Designing an antibody Fv against ThiS

An aspartate on a target loop, flanked by a leucine and an isoleucine, sets a negative charge right beside a hydrophobic patch. This is our site on the thiamine biosynthesis protein ThiS from Methanobacterium. Every structure and binding outcome here is computed, and none is measured.

Target: MEMKINIKGQETKDLKINSSSVKDVLQELDINSTEVVVKKDGIIIHEDHILNNEDEITVIKVVFGG

Starting Fv: VH: QVQLVQSGAEVKKPGASVKVSCKASGYSFLIFAISWVRQAPGQGLEWMGWIDTSSGDTNYAQKLQGRVTMTTDTSTSTAYMELRSLRSDDTAVYYCARSFTLVIPRFSLWGRGTLVTVSS VL: DIQMTQSPSSVSASVGDRVTITCRASQGISNALAWYQQKPGKAPKLLIYAASHLRSGVPSRFSGSGSGTDFTLTISSLQPEDFATYYCQQYLTDPATFGGGTKVEIK

Backbone model:
Amino acid sequence: MEMKINIKGQETKDLKINSSSVKDVLQELDINSTEVVVKKDGIIIHEDHILNNEDEITVIKVVFGG
Amino acid sequence: QVQLVQSGAEVKKPGASVKVSCKASGYSFLIFAISWVRQAPGQGLEWMGWIDTSSGDTNYAQKLQGRVTMTTDTSTSTAYMELRSLRSDDTAVYYCARSFTLVIPRFSLWGRGTLVTVSS
Amino acid sequence: DIQMTQSPSSVSASVGDRVTITCRASQGISNALAWYQQKPGKAPKLLIYAASHLRSGVPSRFSGSGSGTDFTLTISSLQPEDFATYYCQQYLTDPATFGGGTKVEIK
């Protein structure tokens, strides 16, 4: 699957990946779902959400406390 | 298989330069940043800097500023670290390590290390 | 730069013992803390991230706790293969900084 990933403050990157769920995509990137919020089309999506080819997600770091 | 393969050990004289390579395989090279971390014999870990593999942007540890250059060759998925004007206290194992990006700079994948010995 | 102070510098313990290693940040880092294990001649290995999240494949006897400035790595029942040096690392801000390490020796 080919998709796009946007990280706040950086350029959108192309990602070639064998996973389709948000959880599996994050795991392939060594990210725990509790560390980030994932958005698609401006909407927060759950880790079980299935991504399709050419989808673009935005990953936002979550900071607890301070 | 997901891995970082580093170039072999080097012996250098003071004043020389060294360029260590780190070839990535099994993952999307341009998604992750590469950091370089060194460890002098019997000592702890010292972060040297990072390179954003997609943009080429770098950030170097202040004590190494002016002596270090980090680059990539995206066609071969290889990162390089060059350290110039070597001193005996640059003797260390040099690791490359991968992080997601600059936002989450922890190191989930490490190369095996490259021993650089600087002796007269 | 955020300084990471790790203690003790070494500990000698028997198989089955509970071992506790602490790490203190010079300023608040929320939960942006990782723990690494390094065996002699090997690269460091990530054990715990986000202060308390165990990386897949790491034995459950390892646990992490803490937030803000004070963090703890615990080995609930020390095994012979746990002989290693352990490092904490903050990843809230550049430069990434490591604790000085804790060498765990098995009696």

The prefixes H: and L: mark the binder's heavy and light chains, and unprefixed residues belong to the target. Numbering runs sequentially along each chain. At the start, that aspartate, Asp30, pairs with H:Arg98, while CDR-H3 reaches across the patch toward Lys61.

1. Is H:V103F + L:Y49Q favourable for binding? H:Val103, in CDR-H3, touches Ile7 and Lys61 and hydrogen-bonds to the latter through its backbone; the framework residue L:Tyr49 rests against Asn32. Yes, the pair is predicted to be favourable and becomes the running best. The phenylalanine keeps the valine's contacts and adds Val36, Val59 and Ile60, while the glutamine only grazes Asn32. Fuller hydrophobic coverage is a plausible reason, though the substitutions arrive together.

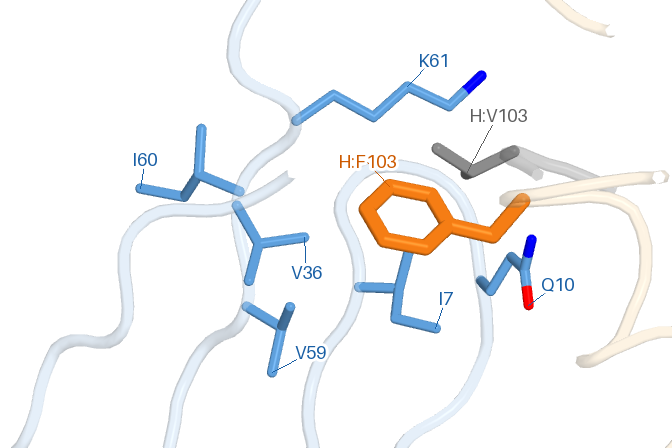
H:V103F near Ile7, Val36, Val59, Ile60 and Lys61, with the old side chain gray, the new one orange and target residues blue. In every panel, a dashed line is a polar contact in that particular model; the description keeps to bonds found in a majority of the models.

2. Does H:T101P weaken the interaction? In the running best, H:Thr101 of CDR-H3 lies against Lys13. Yes, the predicted interaction weakens, and the threonine stays. The model cannot settle on a reliable pose, so there are no new contacts to read. Proline restricts the backbone, which may not suit the loop in this particular design.

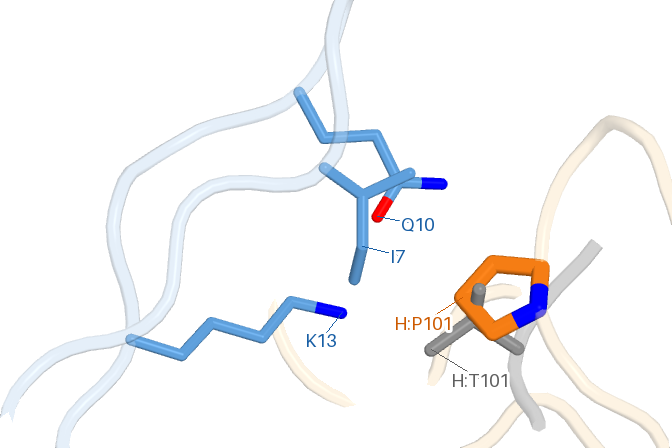
H:T101P with the target's Ile7, Gln10 and Lys13.

3. Would L:R55K be preferred over the running best? L:Arg55, in CDR-L2, forms a salt bridge with Asp30. No, neither is predicted to bind better, and we keep arginine. The lysine hardly reaches Asp30, but H:Arg98 now bridges to it and L:Ala50 meets Glu35. One positive partner apparently stands in for another.

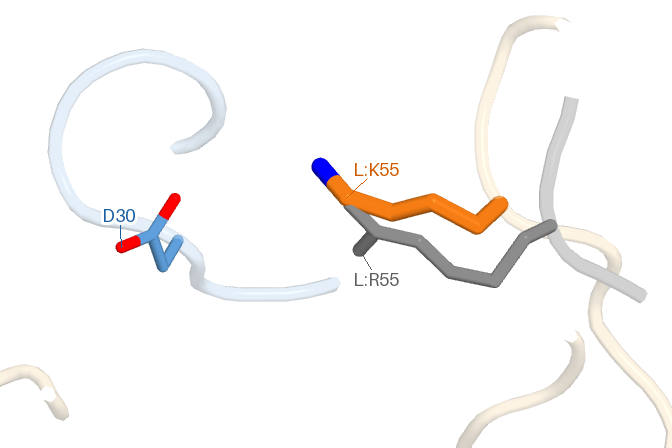
L:R55K with the target's Asp30.

4. Could H:F100I + L:S30L be a favourable change? H:Phe100, in CDR-H3, covers Ile7, Leu29 and Ile31, and L:Ser30, in CDR-L1, hydrogen-bonds to the backbone of Phe64. No, the prediction is unfavourable, and the pair is dropped. The isoleucine reaches only Ile31, and the leucine trades the hydrogen bond for contact with Val63. Either the thinner coverage of the patch or the missing bond could be responsible.

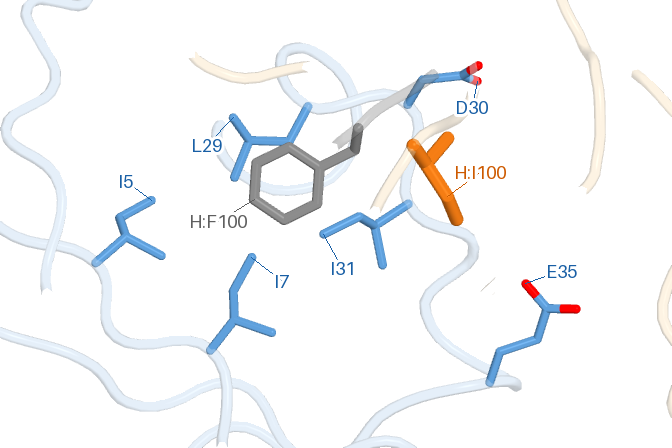
H:F100I with Ile5, Ile7, Leu29 and Ile31 of the target.

5. Does H:P105L + L:Q49D loosen the complex? H:Pro105, in CDR-H3, has no lasting contact with the target, and L:Gln49 just brushes Asn32. No, the modelled interaction tightens, and both substitutions are carried forward. The aspartate hydrogen-bonds to Asn32, despite sitting near the like charge of Glu35. The leucine makes no lasting contact either, but replacing proline may free the loop. We cannot divide the credit.

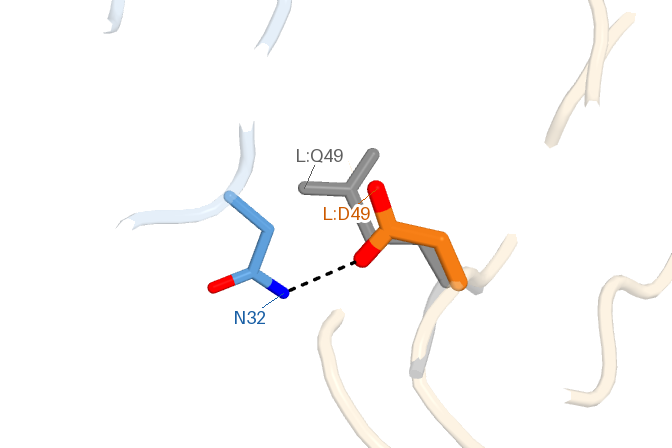
L:Q49D with the target's Asn32.

6. Would L:Y91W engage the target better than the running best? L:Tyr91, in CDR-L3, leans on Glu35 and hydrogen-bonds to it. No, the running best is predicted to bind far better and is retained. Tryptophan touches Glu35 and Lys61 but makes no hydrogen bond, and L:Leu92 loses Val63. A larger ring seems a poor substitute for a hydroxyl placed at the carboxylate.

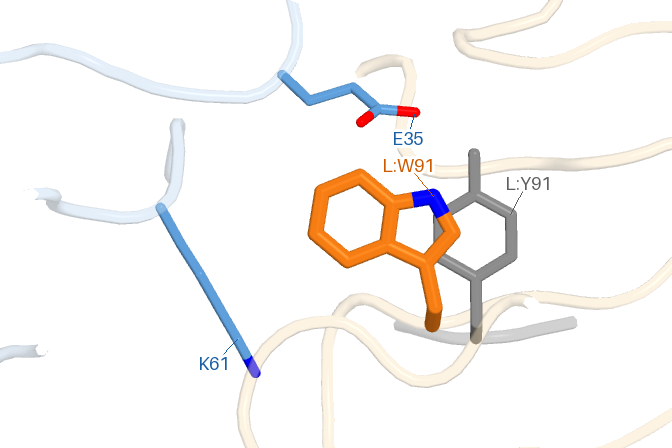
L:Y91W with the target's Glu35 and Lys61.

7. What about L:D49G: is it favourable? L:Asp49 holds Asn32 by a hydrogen bond while lying close to the negative Glu35. No, it is computed to be unfavourable, so aspartate remains. Glycine makes no dependable contact. L:His53 moves against Asn32, but H:Arg106 and L:Arg55 lose their salt bridges to Asp30. The aspartate's help in organizing this polar edge probably outweighs any repulsion.

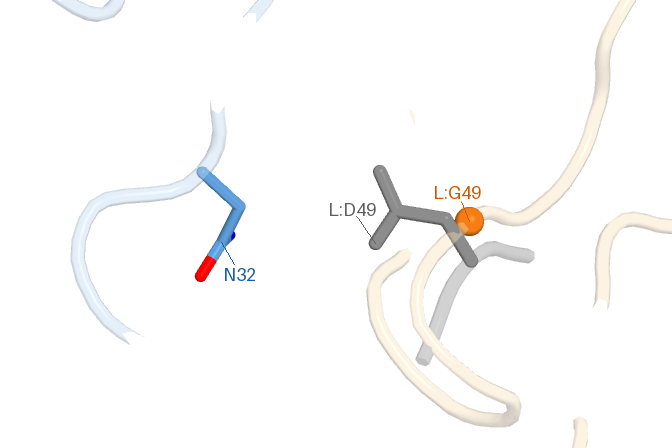
L:D49G with the target's Asn32.

8. Does H:L102F + H:S108P weaken the interaction? Both sit in CDR-H3, where H:Leu102 touches Gln10 and H:Ser108 hydrogen-bonds to Asp30. Yes, weaker binding is predicted, and neither is kept. Phenylalanine finds no partner beyond Gln10, and proline touches Asp30 without bonding to it. H:Arg98 also replaces H:Arg106 in bridging to Asp30. The missing hydroxyl is a reasonable suspect, though it is not tested alone.

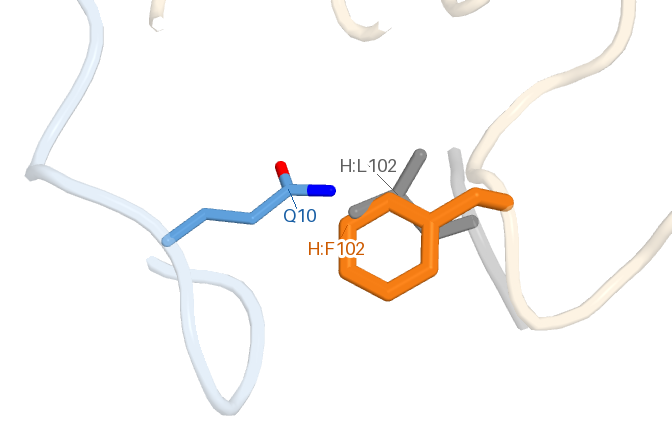
H:L102F with the target's Gln10.

9. Would H:F103A be preferred? H:Phe103 currently lies against Ile7 and Lys61, with a backbone hydrogen bond to Lys61. No, the running best is expected to bind better and stands. Alanine keeps the backbone bond but gives up the packing; elsewhere, H:Ile31 loses Leu15 and H:Asp52 its salt bridge to Lys13. This suggests that side-chain bulk matters here, as the first candidate hinted.

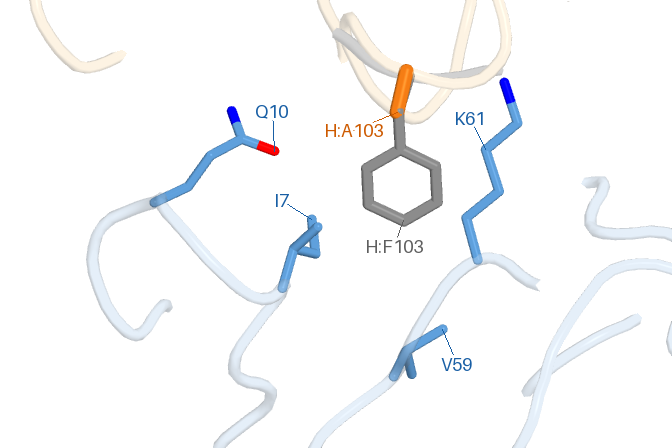
H:F103A with the target's Ile7, Gln10, Val59 and Lys61.

10. Is H:T101P favourable now, in a design carrying H:Leu105 and L:Asp49? Here H:Thr101 touches Ile7. Yes, it is predicted to be highly favourable and gives a new running best. Proline still meets Ile7, but the pose shifts: H:Ser28 bonds to the Lys16 backbone, H:Ser54 to Lys13, and H:Arg98 pairs with Asp30. H:Phe103 gives up Ile7 and its backbone bond to Lys61, and H:Asp52 its bridge to Lys13. Why the contrast with candidate 2? Perhaps the loop accepts this proline only once H:Pro105 is gone, although L:Asp49 also differs.

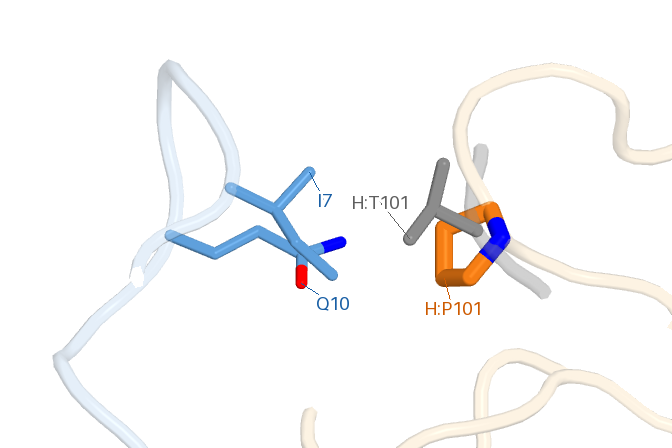
H:T101P with the target's Ile7 and Gln10.

11. Does H:I31V weaken the hold on the target? H:Ile31, in CDR-H1, rests on Lys13. No, the predicted interaction tightens, and valine is adopted. It touches the same lysine, so the contacts do not explain the gain. A slightly smaller branched side chain may simply sit more comfortably against this strand.

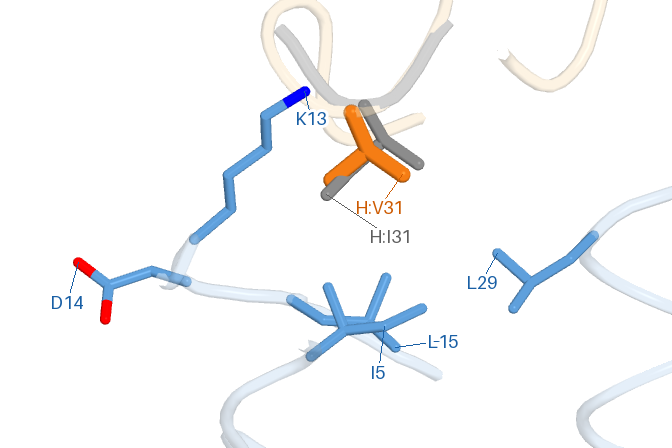
H:I31V with the target's Lys13, Asp14 and Leu15.

12. Would H:F100R + H:F103M be preferred over the running best? H:Phe100 now covers Ile5, Ile7 and Ile31, while H:Phe103 lies along Glu35, Val36 and Lys61. No, the running best binds far better in the prediction, so both rings stay. Arginine turns to Asp30, bonding to its backbone, and forms a salt bridge with Glu35; methionine finds no stable partner. The new polar contacts evidently fail to repay the hydrophobic packing lost at the two positions together.

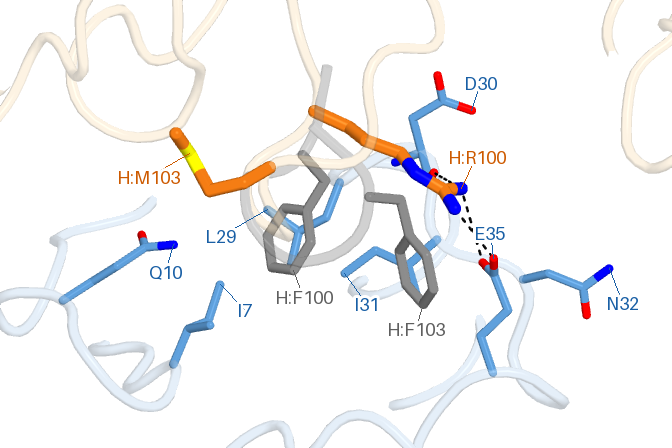
H:F100R + H:F103M with the target's Ile7, Asp30, Ile31 and Glu35.

13. Is going smaller again, with H:V31G, favourable? H:Val31 sits against Lys13. No, it is predicted to be strongly unfavourable, and valine is kept. Glycine scarcely meets Lys13 and Leu15. H:Leu30 and H:Ser54 lose their hydrogen bonds to Lys13, as does H:Asp52 to Gln10. A compact side chain probably steadies this whole corner, whereas glycine leaves a gap and a more flexible backbone.

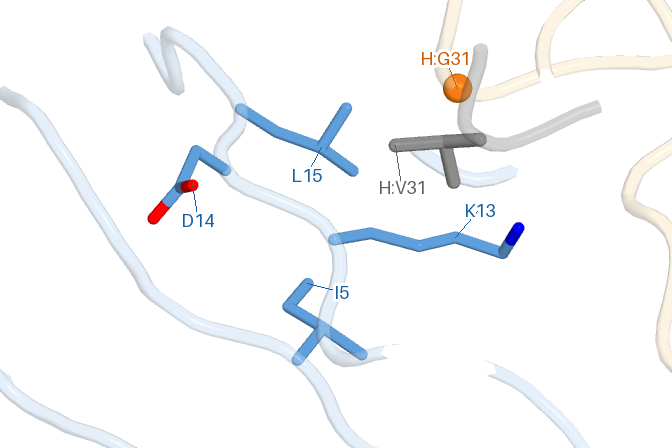
H:V31G with the target's Ile5, Lys13, Asp14 and Leu15.

14. Does L:S30Q weaken the interaction? By now L:Ser30 has no persistent contact with the target. No, the modelled interaction is essentially unaffected, and serine stays. Glutamine finds no partner either, and H:Pro101 loses its contact with Gln10 at no evident cost. In this pose the position seems to lie outside the working interface.

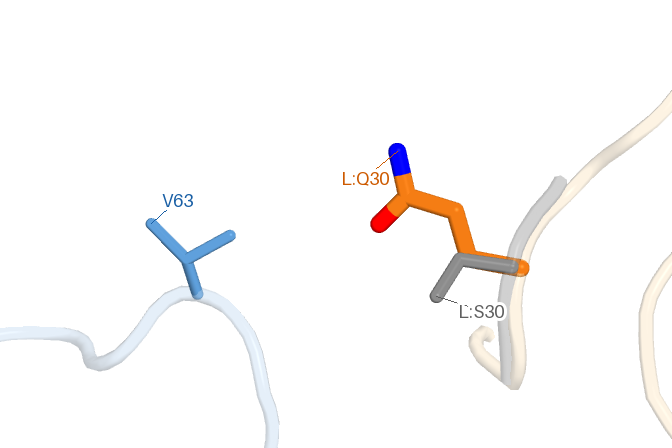
L:S30Q with the target's Val63.

15. Would H:F100W engage the target better? H:Phe100 sits among Ile5, Ile7 and Ile31. No, the running best is predicted to bind far better and is unchanged. Tryptophan keeps those neighbours and even adds Val59, but H:Pro101 loses Gln10 and H:Phe103 loses Val36. The bigger ring may push the rest of the loop out of place, so touching more need not mean fitting better.

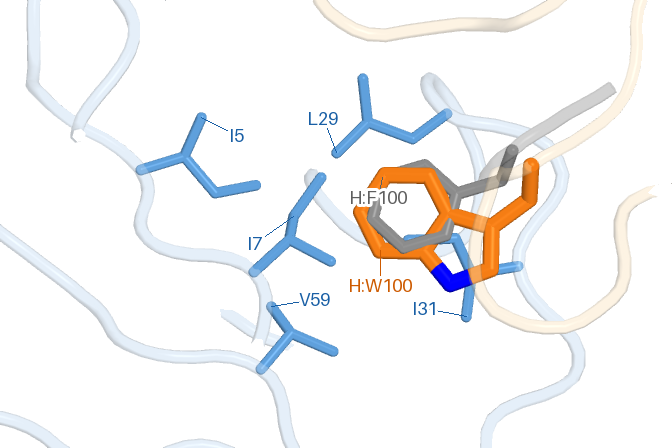
H:F100W with the target's Ile5, Ile7, Ile31 and Val59.

16. Is H:S28Y + L:Y91N a favourable change? H:Ser28, in CDR-H1, hydrogen-bonds to the Lys16 backbone, and L:Tyr91 to Glu35. No, the computed effect is strongly unfavourable, and the pair is discarded. The new tyrosine lies along Asp14, Leu15 and Lys16 without the serine's bond, and the asparagine leaves Glu35 for a backbone bond with Gly66. L:Asp49 also loses Asn32. Losing the bond to Glu35 echoes candidate 6, but either substitution could contribute.

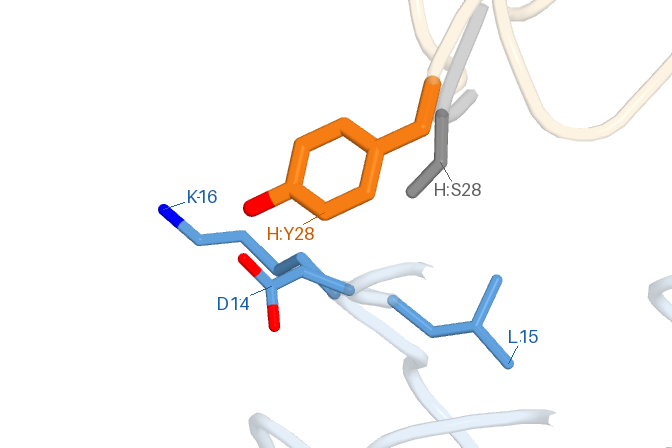
H:S28Y with the target's Asp14, Leu15 and Lys16.

The best design overall is candidate 11, which carries H:I31V + H:T101P + H:V103F + H:P105L + L:Y49D. It is predicted to bind far better than the start, with a confidently modelled interface.

Final Fv: VH: QVQLVQSGAEVKKPGASVKVSCKASGYSFLVFAISWVRQAPGQGLEWMGWIDTSSGDTNYAQKLQGRVTMTTDTSTSTAYMELRSLRSDDTAVYYCARSFPLFILRFSLWGRGTLVTVSS VL: DIQMTQSPSSVSASVGDRVTITCRASQGISNALAWYQQKPGKAPKLLIDAASHLRSGVPSRFSGSGSGTDFTLTISSLQPEDFATYYCQQYLTDPATFGGGTKVEIK

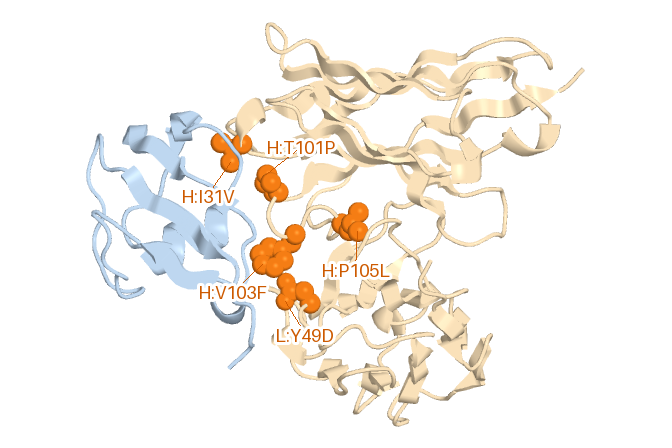
The whole final complex, with the target pale blue, the binder pale orange and side chains that differ from the start as orange spheres.

So what does ThiS want? The predictions favor a closely fitted hydrophobic CDR-H3. H:Phe100 covers Ile5, Ile7 and Ile31; H:Leu102 reaches Ile7 and the strand from Val59 to Lys61; and H:Phe103 supplies bulk against Glu35, Val36 and Lys61. Proline at H:101 is favored, but only in the design with H:Leu105 and L:Asp49. Against Lys13, H:31 does best with a compact valine.

Around this core, the predictions favor well-placed polar groups: arginines and H:Ser108 at Asp30, L:Tyr91 and H:Arg106 at Glu35, L:Asp49 at Asn32, and H:Ser28, H:Asp52 and H:Ser54 along Lys16, Gln10 and Lys13. They argue against tryptophan at H:100 or L:91, glycine at H:31 or L:49, and alanine at H:103. Designs that put isoleucine or arginine at H:100 also fare worse, though each carries a second substitution.